# Design review: a minibinder against a Bacillus transglutaminase-like protein

The surface covered by this 64-residue minibinder ran from a helical patch, across exposed strands, to a loop bearing a phenylalanine. It belonged to a transglutaminase-like superfamily protein from Bacillus, and the sequence may represent just one domain. All structures here were modeled, and all binding outcomes are predictions drawn from them, not measurements.

Target: MLKVRVQVFLLLFYIDYLLDKKGLKETCEWIKTKKRKVTQDSVKPEELYKICEIIQTACNKHFLKDKALCLHQSLVGYYILSKNGYNVNMCVGASKVNFTAHAWIEFQERVINDTPDVKEAHNVLFSI

Starting binder: QKKELEKKYKQLFRLFKYLQKGKKSKKAKELEKKFVELLDYAEKNGGEFDWEELKKIFQSFLND

Predicted structure:
Amino acid sequence: MLKVRVQVFLLLFYIDYLLDKKGLKETCEWIKTKKRKVTQDSVKPEELYKICEIIQTACNKHFLKDKALCLHQSLVGYYILSKNGYNVNMCVGASKVNFTAHAWIEFQERVINDTPDVKEAHNVLFSI
Amino acid sequence: QKKELEKKYKQLFRLFKYLQKGKKSKKAKELEKKFVELLDYAEKNGGEFDWEELKKIFQSFLND
């Protein structure tokens, strides 16, 4: 089995390729085809914070780190968690104050890959 | 004027372009026009704009 860092490394390249060549809708549809049946309903959200930190750290050490924005990182997290049977949603929103775009992951109504404030600071444009 | 909106709302335009990628339909062009008009209206009116219309624009690409 590949280590999470290697998995993130390869996945970030592929997701960037899909975004550039096919766009966000097709990238999200591809991720959904890899989604596994939910088998991890009893896990507490706090247990996922560590996995998300590992993913974020791997993305920040990646050659594409300057291009790997919150959208890329959230798509990688969404893929990995969905493939491993966690029932997560990815939200994309715009800041209520300055209209910057942001993406994050929620599990059981909690933000798990960013501060809790992002949920209140943004208007959700869509979720998957 | 579109160039100025692209500078101010750069991240929203980038997101829109990812959703628009490869879509040349009449509907996709109409959604782009609505998106630009929504941002232009908001810029001219103190940053207030119709969040529900913005959501509809982005969701239209996902729910096709």
């Amino acid at each position: 089995m590949l280590k999470v860092r290697v998995q993130v490394f390869l996945l970030l390249f592929y997701i960037d390729y899909l975004l550039d060549k096919k766009g966000l809708k097709e990238t999200c549809e591809w991720i959904k085809t890899k989604k596994r049946k939910v088998t991890q309903d009893s896990v507490k959200p706090e247990e996922l914070y560590k996995i998300c930190e590992i993913i974020q750290t791997a993305c920040n050490k990646h050659f594409l780190k300057d291009k790997a924005l919150c959208l890329h990182q959230s798509l990688v997290g969404y893929y990995i968690l969905s493939k491993n049977g966690y029932n997560v949603n990815m939200c994309v929103g715009a800041s209520k104050v300055n209209f910057t775009a942001h993406a994050w992951i929620e599990f059981q109504e909690r933000v798990i890959n960013d501060t809790p404030d992002v949920k209140e600071a943004h208007n959700v444009l869509f979720s998957i | 004027q579109k160039k100025e909106l692209e500078k101010k709302y750069k991240q929203l335009f980038r997101l829109f372009k990812y959703l628009q990628k490869g879509k040349k339909s009449k509907k996709a062009k109409e959604l782009e026009k609505k998106f630009v008009e929504l941002l232009d209206y908001a810029e001219k009116n103190g940053g207030e704009f119709d969040w529900e219309e913005l959501k509809k624009i982005f969701q239209s690409f996902l729910n096709d």

At the start, the binder's second helix lay against target Leu19, Leu24, Leu71, Val92 and Ala101, and its fourth followed target Asn123, Leu125 and Phe126. Binder Tyr9, Phe49 and Trp51 met the loop at target Phe99. Each trial swapped binder residues in the incumbent, the best design up to that point.

## Trial 1: L12M, L38A, F49Y, W51A

As far as binding the target went, these swaps were predicted to be beneficial, and the variant became the incumbent. Met12 settled against target Ala94, Phe99, Thr100 and Ala101, an area leucine had only grazed. Tyr49, with its added hydroxyl, hydrogen-bonded to target Asn123 and the backbone of Ala94 and Ser95.

Ala51 kept only target Asn123 of the tryptophan's partners, and binder Gln11 lost a hydrogen bond. However, binder Phe35, Ala38, Leu39 and Ala42 now all reached target Phe99. Removing bulk may have let the third helix close around that ring, though no swap could be credited alone.

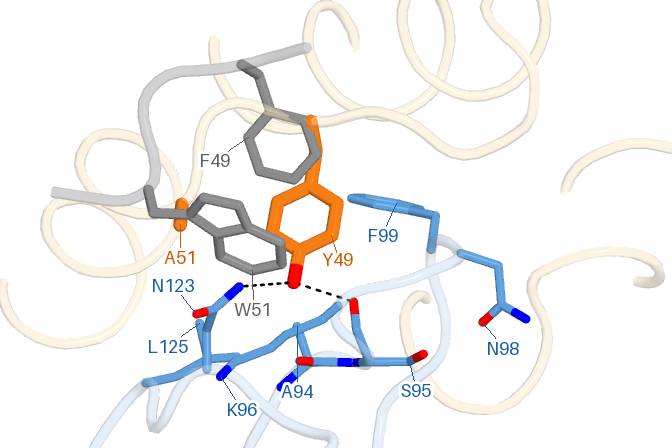
F49Y and W51A near target Ala94, Ser95, Phe99 and Asn123, with old side chains gray, new ones orange and target residues blue. Here and below, any dashes link polar atoms that lie close in one sampled model; the text follows the consensus of the predictions, so the two can differ.

## Trial 2: Y9F, M12Y

After Y9F and M12Y, predicted affinity was far lower. Phe9 still met target Phe99, and Tyr12 kept methionine's partners while adding a hydrogen bond to the target Thr100 backbone. Binder Phe35 and Ala38 lost Phe99, however, suggesting that a rigid ring at 12 suited this space less than a flexible chain.

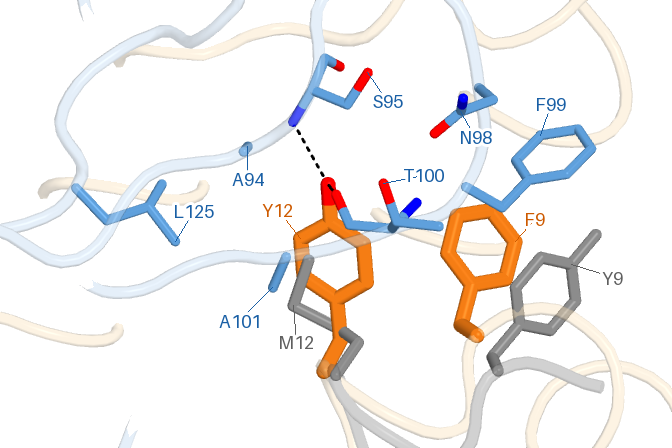
M12Y and Y9F beside target Ala94, Phe99, Thr100 and Ala101.

## Trial 3: Y18F, K55F, Q59F, L62V

For this variant, expected binding was far weaker than the incumbent's. No reliable placement emerged, so only the old contacts offered clues. Tyr18 had rested against target Leu19, Leu71 and His72, while Lys55, Gln59 and Leu62 had lined the strand at target Leu125 and Phe126. Either patch could have suffered.

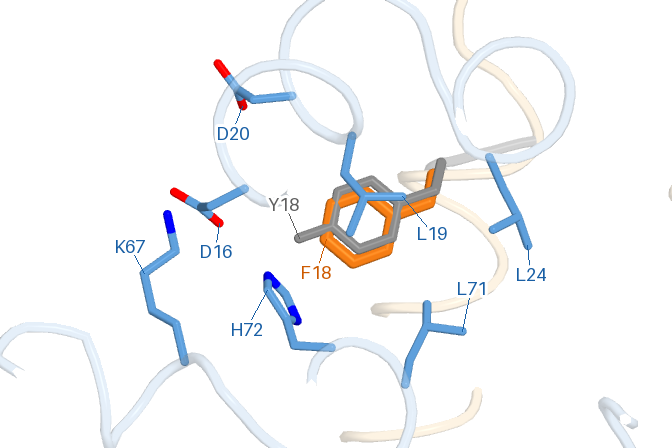
Y18F among target Leu19, Leu24, Leu71 and His72.

## Trial 4: Y9E, Y18H, K21D, L39P

These swaps were predicted to be highly detrimental, and the modeled complex was uncertain. Binder Tyr9 and Leu39 had both touched target Phe99, and binder Lys21 had hydrogen-bonded to the target Asp20 backbone. Aspartate could have repelled that acidic neighbor, and proline could have broken the third helix.

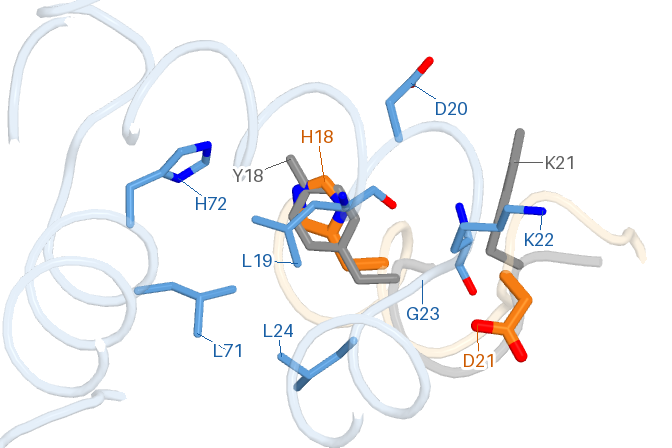
Y18H and K21D near target Leu19, Asp20, Leu24 and Leu71.

## Trial 5: Q11E, L39F, Y49F, K55L

Computed affinity fell sharply after these swaps. Phe49 kept target Phe99 but lost the tyrosine's hydrogen bonds, and Phe39 no longer held Phe99 steadily. Glu11 gained target Leu69 and Leu55 gained target Asn123, apparently too little to compensate.

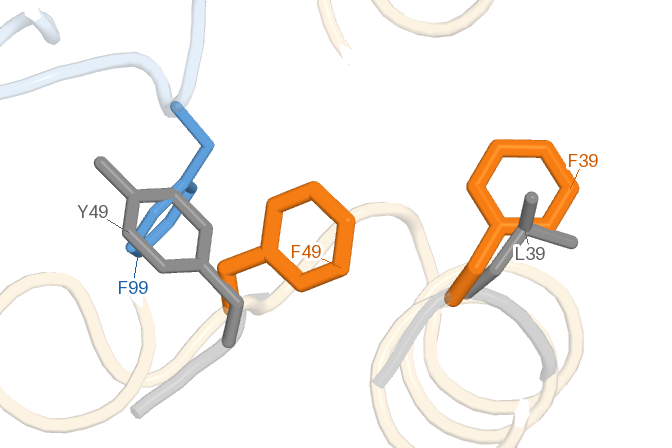
Y49F and L39F around target Phe99, with the old binder laid onto the new pose.

## Trial 6: A38Y, L62V

The A38Y and L62V variant was expected to bind much more weakly than the incumbent. Tyr38 still touched target Phe99, but binder Phe35 lost that residue and binder Gly47 lost its backbone hydrogen bond to it, perhaps through crowding. The shorter Val62 kept target Phe126 but no longer reached target Lys25.

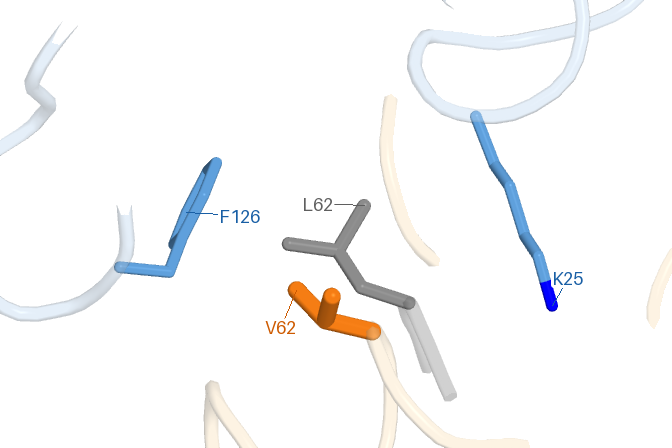
L62V beside target Lys25 and Phe126.

## Trial 7: E32K, L39M

For target binding, E32K and L39M were predicted to be neutral, and neither was kept. Position 32 had no lasting target contact with either charge. Met39 took over leucine's place against target Phe99, consistent with one flexible hydrophobic chain standing in for another.

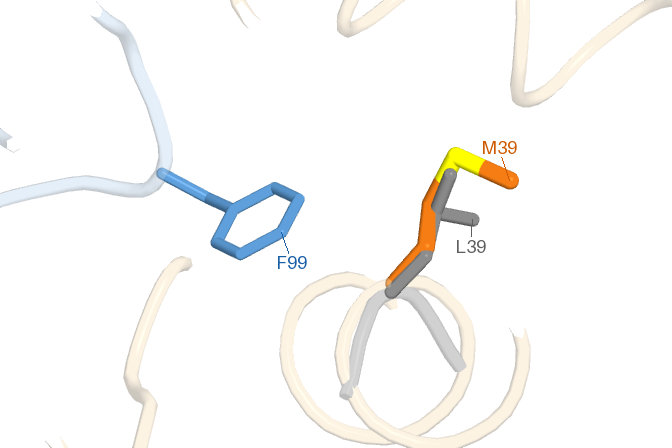
L39M against target Phe99.

## Trial 8: F13Y, D40K

After F13Y and D40K, modeled affinity was about the same, so the incumbent stayed. Neither position engaged the target steadily, before or after. The salt bridge from binder Lys23 to target Glu26 disappeared, as did the contact of binder Phe35 with target Phe99, without evident cost.

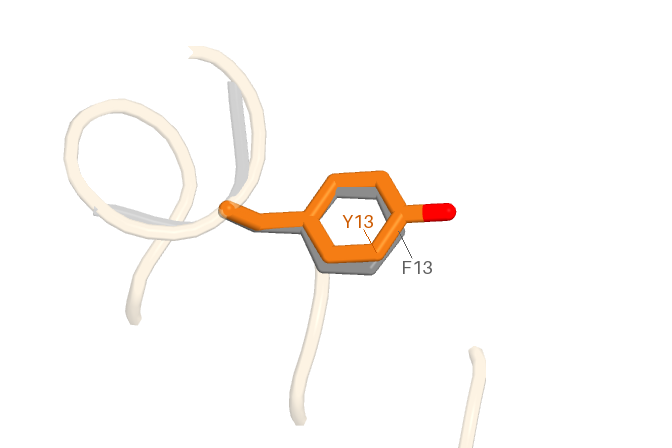
F13Y, with no target residue close enough to be drawn.

## Trial 9: K21F, F58L

With K21F and F58L, expected binding was far below the incumbent's, and the binder could not be placed with confidence. Binder Lys21 had lain along target Asp20 through Gly23, a polar stretch unlikely to suit phenylalanine. Phe58 had covered target Leu125 and Phe126, where leucine offered less surface. Either change could have been responsible.

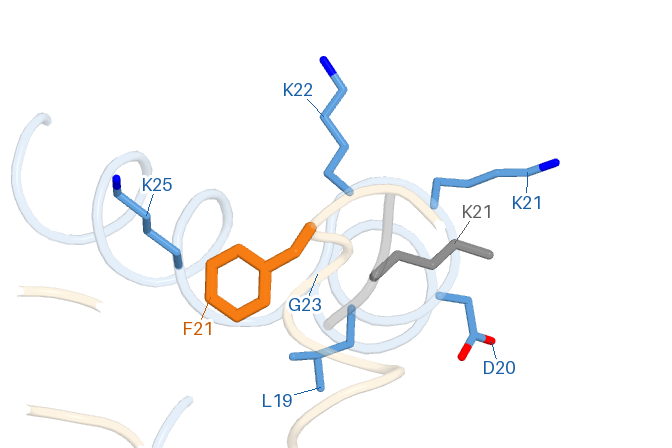
K21F near target Asp20, Lys21, Lys22 and Gly23, with the variant laid onto the earlier design's pose.

## Trial 10: R14Q, A38V

This pair was predicted to be neutral for binding and was not carried forward. Gln14, like the arginine before it, only brushed target Lys67. Val38 maintained the contact with target Phe99, suggesting room for slightly more than alanine.

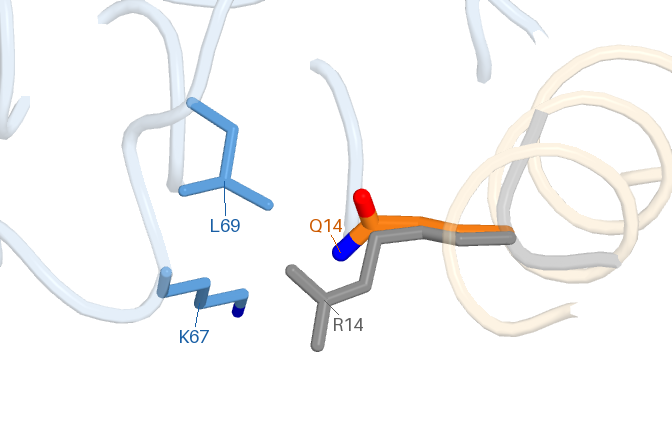
R14Q near target Lys67 and Leu69.

## Trial 11: A38G, A42Y, A51K, L62A

After these swaps, predicted affinity was much lower, with no dependable model of the complex. Ala38 and Ala42 had both met target Phe99, so glycine may have loosened the helix while tyrosine crowded the ring. Lys51 introduced charge where alanine had touched target Asn123, and Ala62 removed most of a side chain that had reached target Phe126.

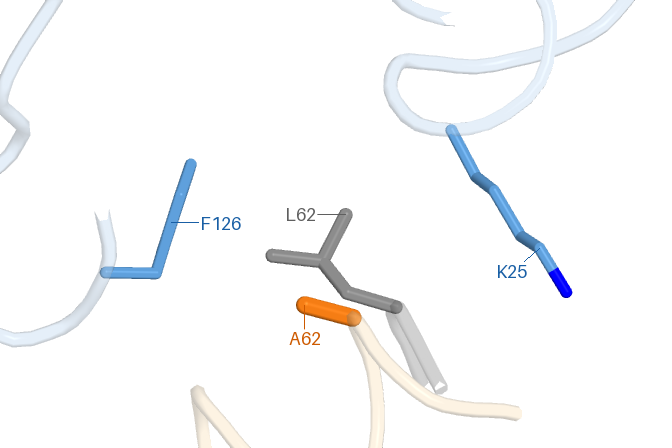
L62A near target Lys25 and Phe126, with the variant laid onto the earlier design's pose.

## Trial 12: M12Y, Y18L, L19I, A42E

Binding for this variant was expected to be far weaker than the incumbent's. Leu18 kept the backbone hydrogen bond with target Leu24 but lost target Leu19, Leu71 and His72, and the charged Glu42 lost target Phe99. Ile19 still met target Leu24, while Tyr12 gave up target Ala101 and hydrogen-bonded to the Ser95 backbone. Lost hydrophobic contact plausibly outweighed the new hydrogen bonding.

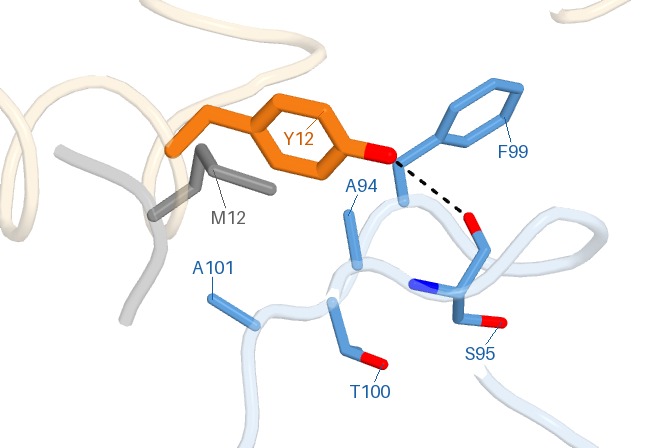
M12Y among target Ala94, Ser95, Phe99, Thr100 and Ala101.

## Trial 13: M12H, E43L, Y49F, F61I

In binding terms, this set was computed to be strongly detrimental. The binder shifted on the target. His12 hydrogen-bonded to the backbone of target Asn98 and Phe99 but left Ala94 and Ala101, and Phe49 again lacked the tyrosine's hydrogen bonds. Leu43 and Ile61 had no stable target partners, making positions 12 and 49 the likelier causes.

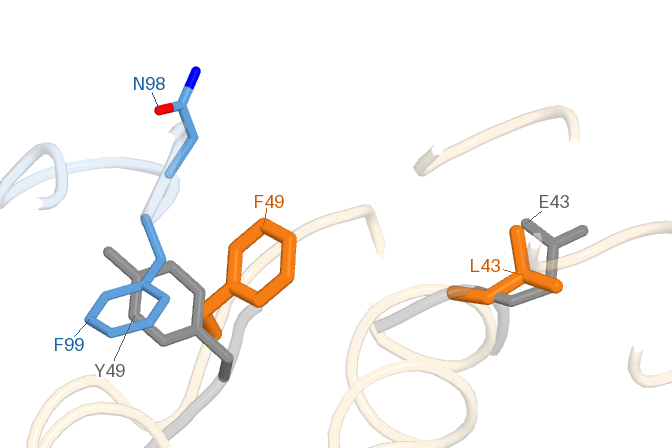
Y49F and E43L with target Asn98 and Phe99, the old binder laid onto the new pose.

## Trial 14: R14L, L15A, K21M, A42L

Predicted affinity dropped steeply after these swaps, and the binder's position was unresolved. Leu15 had spanned target Val92 and Phe126, so alanine may have left a cavity. Met21 removed the charge near target Asp20, and Leu42 added bulk beside target Phe99. Arg14 had been only a marginal contact.

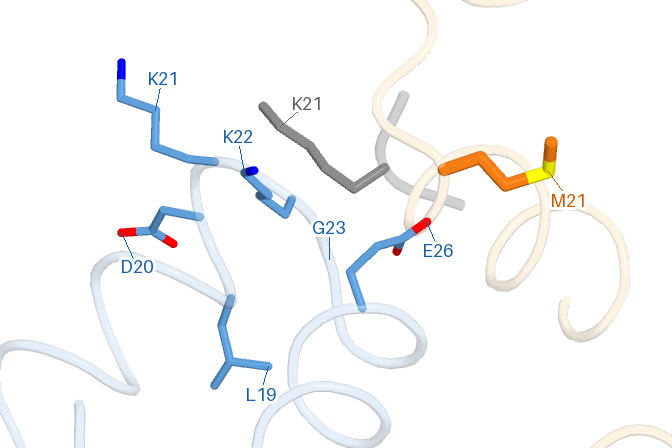
K21M near target Asp20, Lys21, Lys22 and Gly23, with the variant laid onto the earlier design's pose.

## Trial 15: L15I, F61S

For the L15I and F61S variant, expected binding was stronger than the incumbent's, and it took over that role. Ile15 kept target Val92 and gave up Phe126, which binder Leu19 picked up, while binder Gln11 gained target Leu69. Ser61 lost the phenylalanine's faint contact with target Lys25. Subtle repacking may have helped, but the contacts did not clearly explain the gain or separate the swaps.

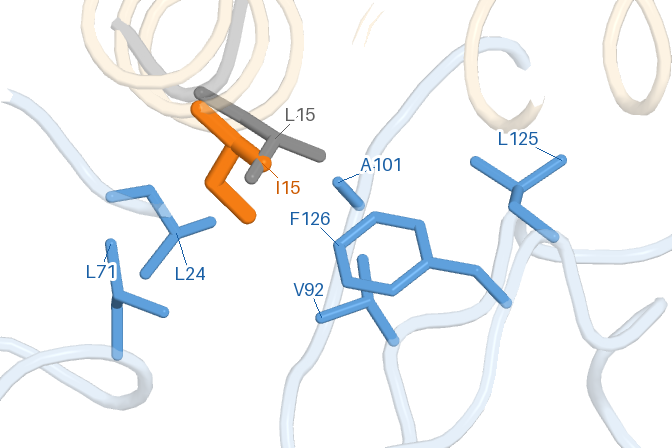
L15I among target Leu24, Leu71, Val92 and Phe126.

## Trial 16: Y9Q, L19W, Y49L, L62M

Against the new incumbent, these swaps were predicted to be very detrimental, and no trustworthy pose was found. Gln9 and Leu49 removed aromatic rings that had flanked target Phe99, and leucine could not reproduce the side-chain hydrogen bonding of Tyr49. Trp19 and Met62 replaced leucines that had touched target Phe126, where tryptophan may have been too large.

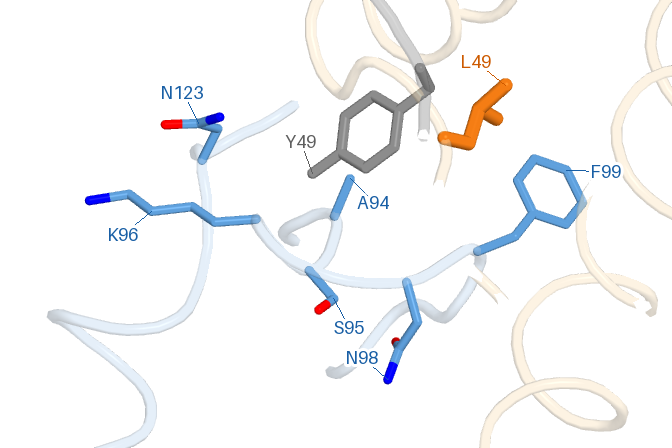
Y49L near target Ala94, Ser95, Phe99 and Asn123.

## The final design

The trial 15 design was the best overall, carrying L12M, L15I, L38A, F49Y, W51A and F61S. Its modeled interface was confident, and it was predicted to bind far better than the start.

Final binder: QKKELEKKYKQMFRIFKYLQKGKKSKKAKELEKKFVEALDYAEKNGGEYDAEELKKIFQSSLND

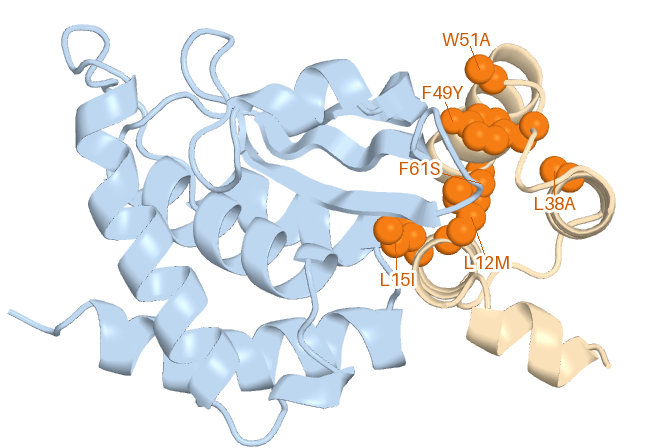
The whole final complex, with the target pale blue, the binder pale orange and side chains that differ from the start as orange spheres.

## What this target wants from a binder

The predictions favored enclosing target Phe99 with binder Tyr9, a flexible Met12, small residues at 38 and 42, and leucine or methionine at 39. Beside these, they favored a hydrogen-bonding tyrosine at 49, accompanied by alanine at 51.

Elsewhere, the favored design placed Ile15 on target Val92, Tyr18 against target Leu19, Leu71 and His72, and Lys21 by target Asp20. Hydrophobic Leu19, Leu54, Phe58 and Leu62 of the binder covered target Leu125 and Phe126, with binder Gln59 hydrogen-bonding to that strand's backbone. Binder positions 13, 14, 32 and 40 tolerated change, and the Lys23 salt bridge appeared dispensable.

The predictions disfavored variants with rings at 12, 38 or 42, shorter side chains at 62, or replacements for Tyr18, Lys21 or Tyr49. Every trial combined swaps, so these cautions remain inferences about individual positions.